# Editing an antibody against procollagen C-endopeptidase enhancer 2

Let us begin with the surface the antibody covered in the models. On procollagen C-endopeptidase enhancer 2, here from a ray-finned fish, it spanned a patch of strands, where phenylalanines and isoleucines lay among arginines, and the loops around them. The binder was an antibody Fv, a pair of heavy-chain and light-chain variable domains.

The target sequence: MMFSVSLCLRPVFLCGGEHVAESGFIASEGFPSHYKPNSKCTWYITVPEGNVVMLSFRIFDLEADPQCRYDFLEVYNGHAHTSQRLGRFCGTFRPGALISTSNKMMVEMVSDSETTGRGFIVAFSAGKPHVDGTARKP

The starting antibody: VH: EVQLQQSGPELVQPGASVKISCKTSGYTFTSRSVHWVKQSHGKSLEWIGGIEAVNGQTSYKQSFKDKATLTVDKSSSTAYMELNSLTSEDSAVYYCATHGLSYWGQGTLVTVSA VL: DILLTQSPAILSVSPGERVSFSCRASQSVDFFLHWFQQRINGSPRLLIEYATYLRSGIPSRFSGSGSGTDFTLTINSVESEDIADYYCQQVDIEPSTFGSGTKLEIK

Numbering ran sequentially along each chain. Every structure, and every gain, loss or tie you will hear about, was a computational estimate, not a measurement. At each step a script edited the best design so far, the incumbent, and the variant was compared with it.

## Light-chain D30→F

With light-chain D30→F, predicted binding improved. In CDR-L1, the aspartate had formed a salt bridge with target R58. The phenylalanine gave that up and lay against target F25, which light-chain F31 stopped touching. Heavy-chain S102 also lost its hydrogen bond to target R118.

Why might the trade have paid? An exposed salt bridge competes with water, so covering an aromatic ring may have been worth more. This variant became the incumbent.

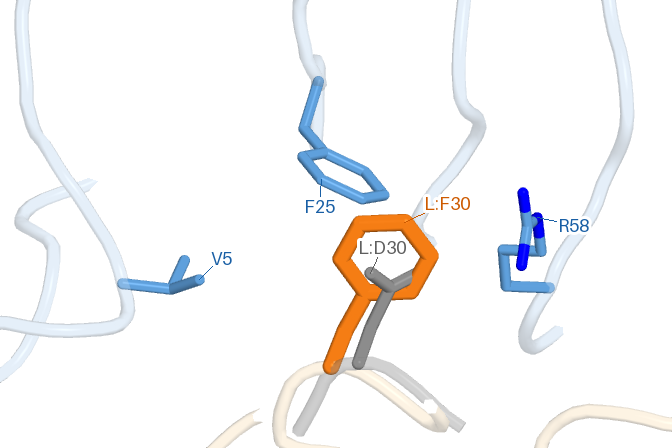
Light-chain D30→F beside target F25 and R58, with the old side chain in gray, the new one in orange and target residues in blue. Throughout, dashed lines are the polar contacts of just the one model drawn; a bond that most other predictions lack is treated as absent in the text.

## Light-chain D92→P

Light-chain D92→P appeared to impair modelled binding. This CDR-L3 aspartate had also paired with target R58. Proline still rested against that arginine and kept the backbone hydrogen bond to target R94, but it could not make the salt bridge. Light-chain F31 picked up target P11, which seemingly did not cover the loss. The incumbent stayed.

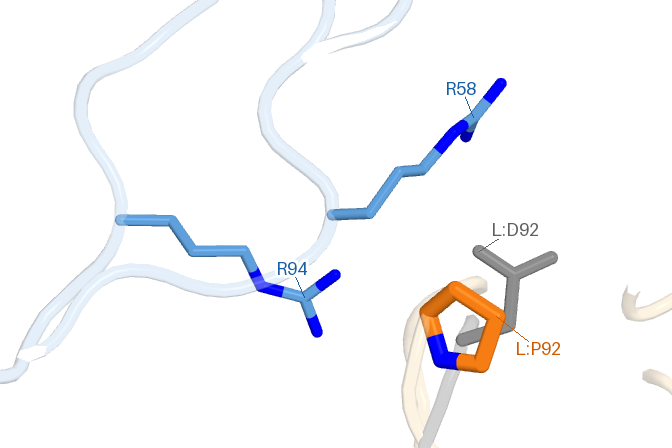
Light-chain D92→P with target R58 and R94.

## Light-chain F32→Q/Y53→I

The light-chain F32→Q/Y53→I variant was predicted to underperform the incumbent. The CDR-L1 phenylalanine had reached target F25, R58, I59 and I121, whereas glutamine met only I59. In CDR-L2, the tyrosine had lain on target R10 and P32, which isoleucine merely grazed, and light-chain T52 lost a backbone hydrogen bond to R10.

A polar amide on a greasy patch could have hurt, as could the missing tyrosine ring. We could not separate them, and neither edit was kept.

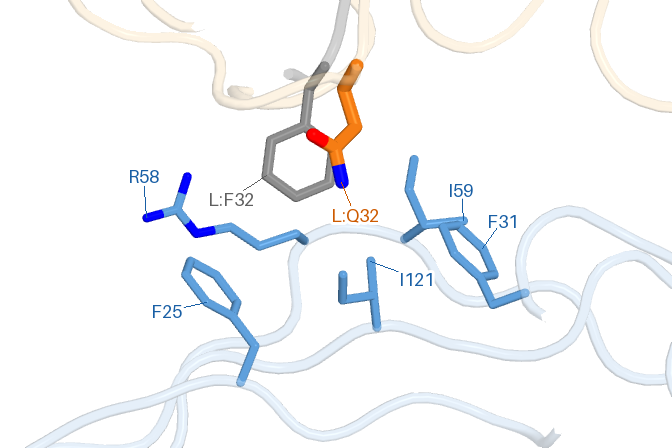
Light-chain F32→Q among target F25, F31, R58, I59 and I121.

## Light-chain F32→I/D92→P

For light-chain F32→I/D92→P, computed binding improved. Isoleucine touched only target I59, and proline again shed the salt bridge to target R58 while keeping its other contacts.

Notice that the proline had already been tried alone, and had lost. The only difference here was the isoleucine, so alongside that proline it outdid phenylalanine. Its reduced reach did not explain why, although a compact hydrophobe may have let the neighbouring loops settle better. Both edits entered the incumbent.

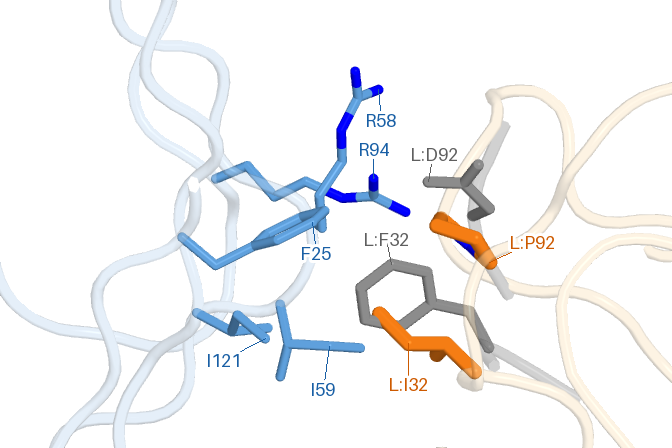
Light-chain F32→I/D92→P with target F25, R58, I59, R94 and I121.

## Light-chain P92→I

Light-chain P92→I was predicted to impair binding severely. Like proline, isoleucine leaned on target R58, but the backbone hydrogen bond now went to that arginine instead of target R94. Other light-chain contacts shifted too: F30 left target R58, F31 left target I121, and Y50 left target I59. The branched side chain may have disturbed how the light-chain loops sat together. Proline stayed.

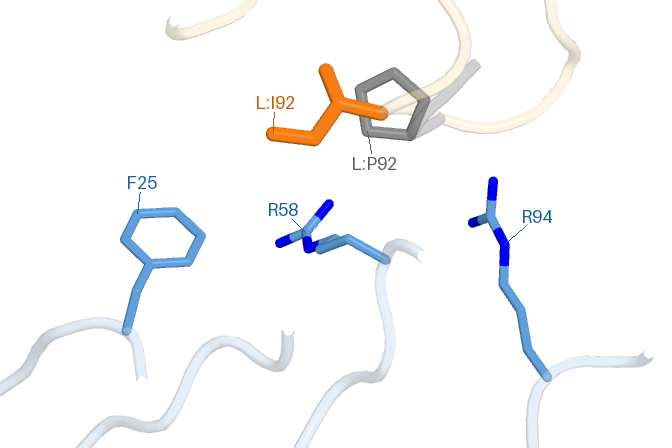
Light-chain P92→I near target F25, R58 and R94.

## Heavy-chain E52→L / light-chain P92→W

The variant with heavy-chain E52→L / light-chain P92→W roughly matched the incumbent in predicted binding. In CDR-H2, leucine kept the glutamate's contact with target F93 but dropped its hydrogen bonds to the target's T92–F93 stretch. Tryptophan lost the backbone bond to target R94 and spread across target F25, R58 and I121, taking over ground from light-chain F30 and F31.

Perhaps a gain offset a loss, or perhaps both edits were neutral. The incumbent was unchanged.

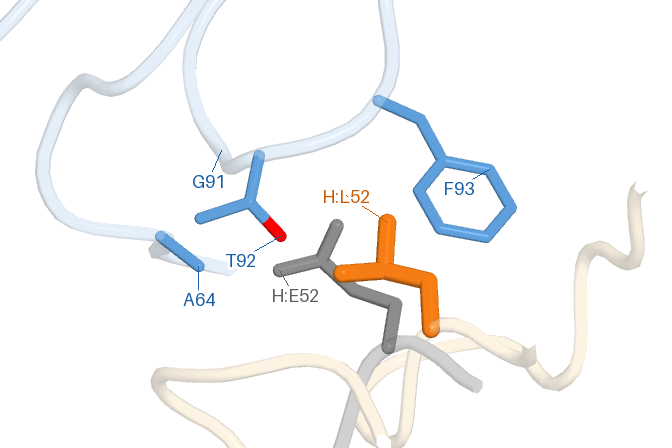
Heavy-chain E52→L with target A64, G91, T92 and F93.

## Light-chain F30→N

With light-chain F30→N, predicted binding suffered badly. The phenylalanine had by then been covering both target F25 and R58. Asparagine retained only F25, although light-chain I32 now reached R58. Aspartate and asparagine had each fared worse than phenylalanine here, suggesting that this spot rewarded a broad nonpolar face. The ring was retained.

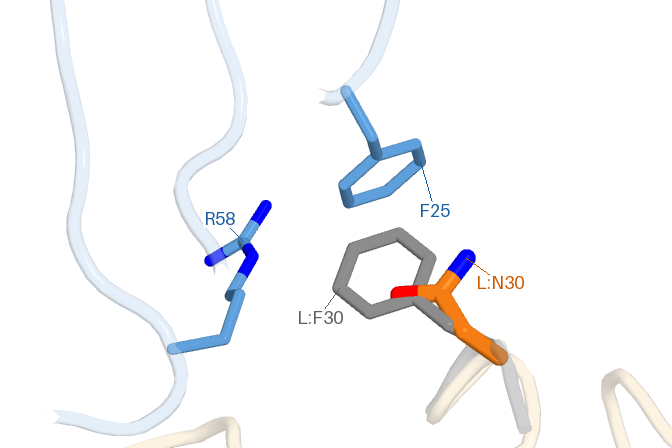
Light-chain F30→N beside target F25 and R58.

## Heavy-chain R32→H/T58→A

Heavy-chain R32→H/T58→A appeared to weaken computed binding. The CDR-H1 arginine had only brushed target D61, T92, T116 and G117, and histidine made no lasting contact. At heavy-chain position 58, threonine and alanine alike skimmed target F93, while neighbouring heavy-chain Q57 lost its hold on that ring.

Such faint contacts explained little, though removing a positive charge near target D61 may have contributed. Both edits were dropped.

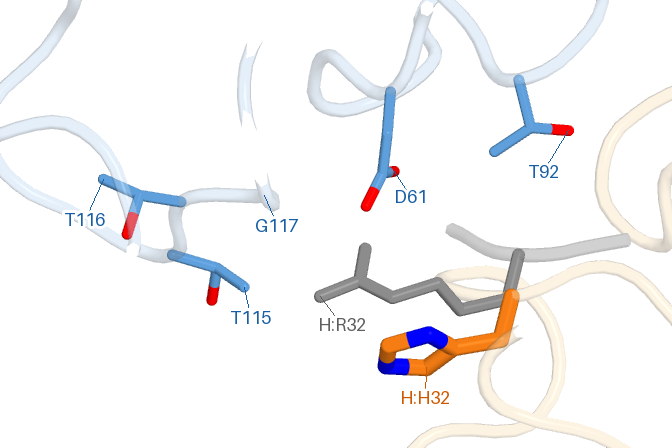
Heavy-chain R32→H near target D61, T92, T115, T116 and G117.

## Heavy-chain S31→Y/S59→P

The heavy-chain S31→Y/S59→P variant was predicted to bind about as well as the incumbent. In CDR-H1, serine had only skirted the target, whereas tyrosine pressed against target E63 and hydrogen-bonded to it. In CDR-H2, proline lay on target F93 just as serine had. So added contact brought no evident advantage, and the incumbent stood.

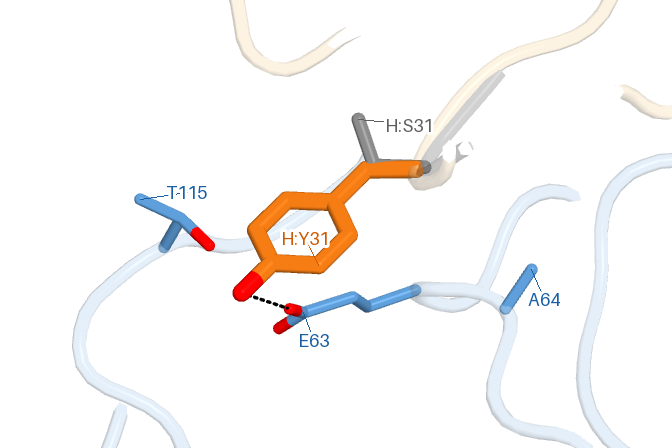
Heavy-chain S31→Y with target E63, A64 and T115.

## Heavy-chain S102→E

As for heavy-chain S102→E, modelled binding improved. This CDR-H3 serine had no persistent partner in the incumbent. Glutamate, longer and negatively charged, formed a salt bridge with target R118, and heavy-chain H99 settled against target D61 and T92. The likely benefit was a complementary charge gained without surrendering an existing contact. The edit was carried forward.

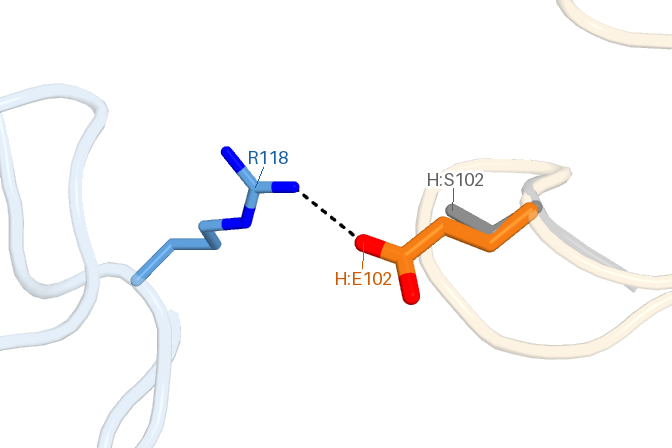
Heavy-chain S102→E and target R118.

## Heavy-chain S33→D/H99→L

Heavy-chain S33→D/H99→L was predicted to damage binding heavily. In CDR-H1, aspartate preserved the serine's hydrogen bond to target T92 and its contact with target F93. Leucine, however, did not hold target D61 and T92 as histidine had. Heavy-chain E52 lost a hydrogen bond to target T92, and heavy-chain E102 lost its salt bridge.

An extra acid near target D61 and the loss of a polar ring were both plausible causes. The pair was set aside.

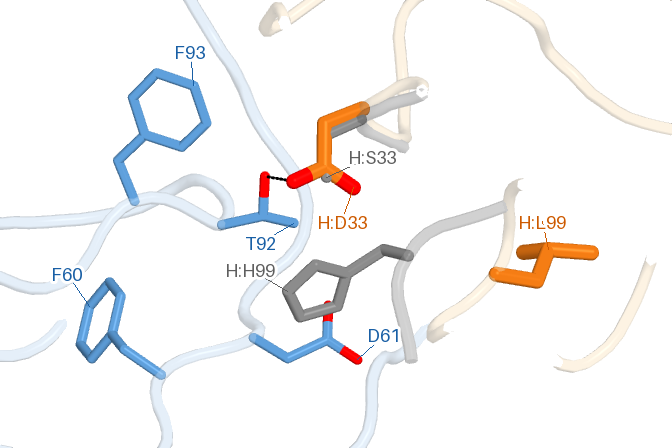
Heavy-chain S33→D/H99→L with target F60, D61, T92 and F93.

## Heavy-chain T30→N / light-chain V91→I

The variant with heavy-chain T30→N / light-chain V91→I outperformed the incumbent in predicted binding. The CDR-H1 threonine had grazed target A64, and asparagine had no stable contact. Next door, however, heavy-chain S31 gained a hydrogen bond to target E63 and a backbone pairing with target A64. In CDR-L3, isoleucine kept valine's contact with target I59 and its backbone bond to target R94.

A better-seated heavy-chain loop or a snugger hydrophobic fit might have been responsible. Both edits joined the incumbent.

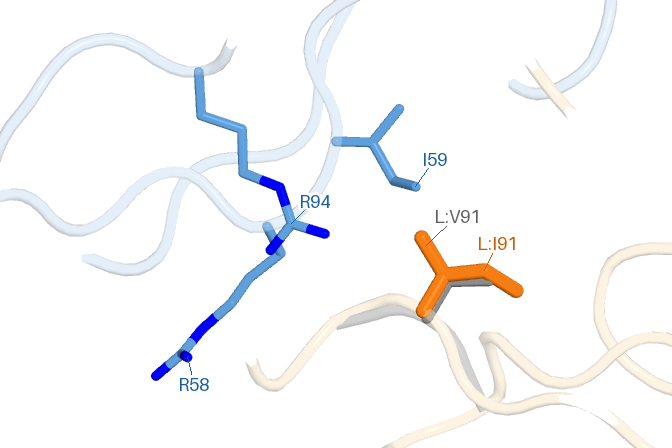
Light-chain V91→I with target R58, I59 and R94.

## Heavy-chain E52→K

With heavy-chain E52→K, predicted binding suffered greatly. Glutamate had nestled against target A64, G91 and F93 and hydrogen-bonded to target T92. The lysine variant could not be placed reliably on the target, so there were no new contacts to read. Leucine had been tolerated here, albeit with a second edit, so lysine's positive charge or length may have mattered beyond the lost bonds. Glutamate stayed.

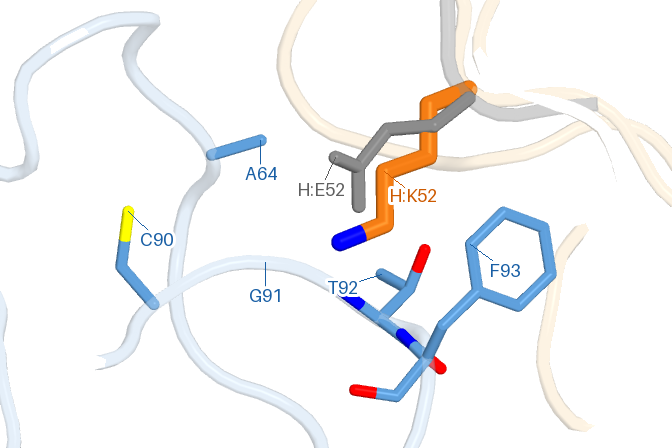
Heavy-chain E52→K, laid onto the earlier design's pose, with target A64, C90, G91, T92 and F93.

## Heavy-chain S31→M / light-chain I32→W

Heavy-chain S31→M / light-chain I32→W appeared to impair modelled binding sharply. Methionine still touched target E63 but lost the serine's hydrogen bonds to it and to target A64, and heavy-chain R32 lost a salt bridge to E63. Tryptophan added target F25 and R58 to isoleucine's contacts with target I59 and I121, while light-chain F30 came off R58. Lost polar bonds or crowding could each have been costly, and neither edit was adopted.

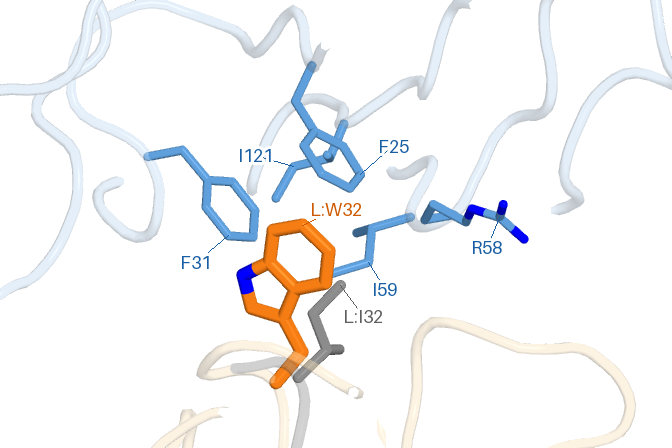
Light-chain I32→W among target F25, F31, R58, I59 and I121.

## Where the steps led

The best design carried heavy-chain T30→N/S102→E and light-chain D30→F/F32→I/V91→I/D92→P. It was predicted to bind far better than the start, with a confidently modelled interface.

Its sequence: VH: EVQLQQSGPELVQPGASVKISCKTSGYTFNSRSVHWVKQSHGKSLEWIGGIEAVNGQTSYKQSFKDKATLTVDKSSSTAYMELNSLTSEDSAVYYCATHGLEYWGQGTLVTVSA VL: DILLTQSPAILSVSPGERVSFSCRASQSVFFILHWFQQRINGSPRLLIEYATYLRSGIPSRFSGSGSGTDFTLTINSVESEDIADYYCQQIPIEPSTFGSGTKLEIK

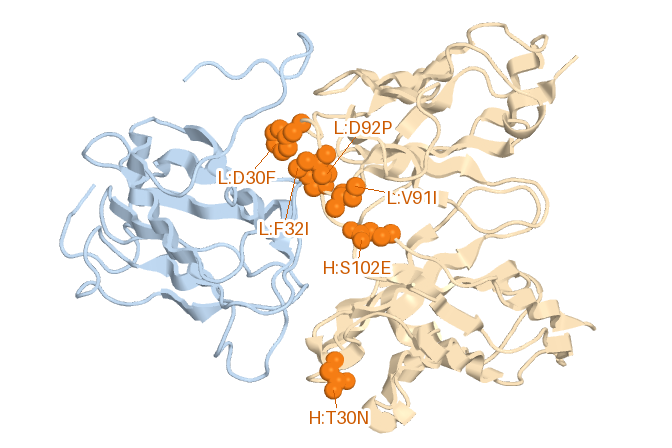
The whole final complex, with the target in pale blue, the binder in pale orange and side chains that differ from the start as orange spheres.

So what did this target want? Over its F25, R58, I59 and I121, the predictions favored nonpolar light-chain residues: an aromatic at 30 and, in combination, isoleucines at 32 and 91 with proline at 92. Light-chain tyrosines 50 and 53 covered the area around target P32, and target R118 favored an acid at heavy-chain 102.

Along the target's D61–A64 and T92–F93 loops, the favored design kept polar heavy-chain residues: serines at 31 and 33, arginine at 32, glutamate at 52 and histidine at 99, though none was shown to be indispensable.

The predictions argued against small polar residues at light-chain 30, isoleucine at light-chain 92 and lysine at heavy-chain 52. They also discouraged adding bulk merely to touch more of the target, or judging an edit apart from its neighbours.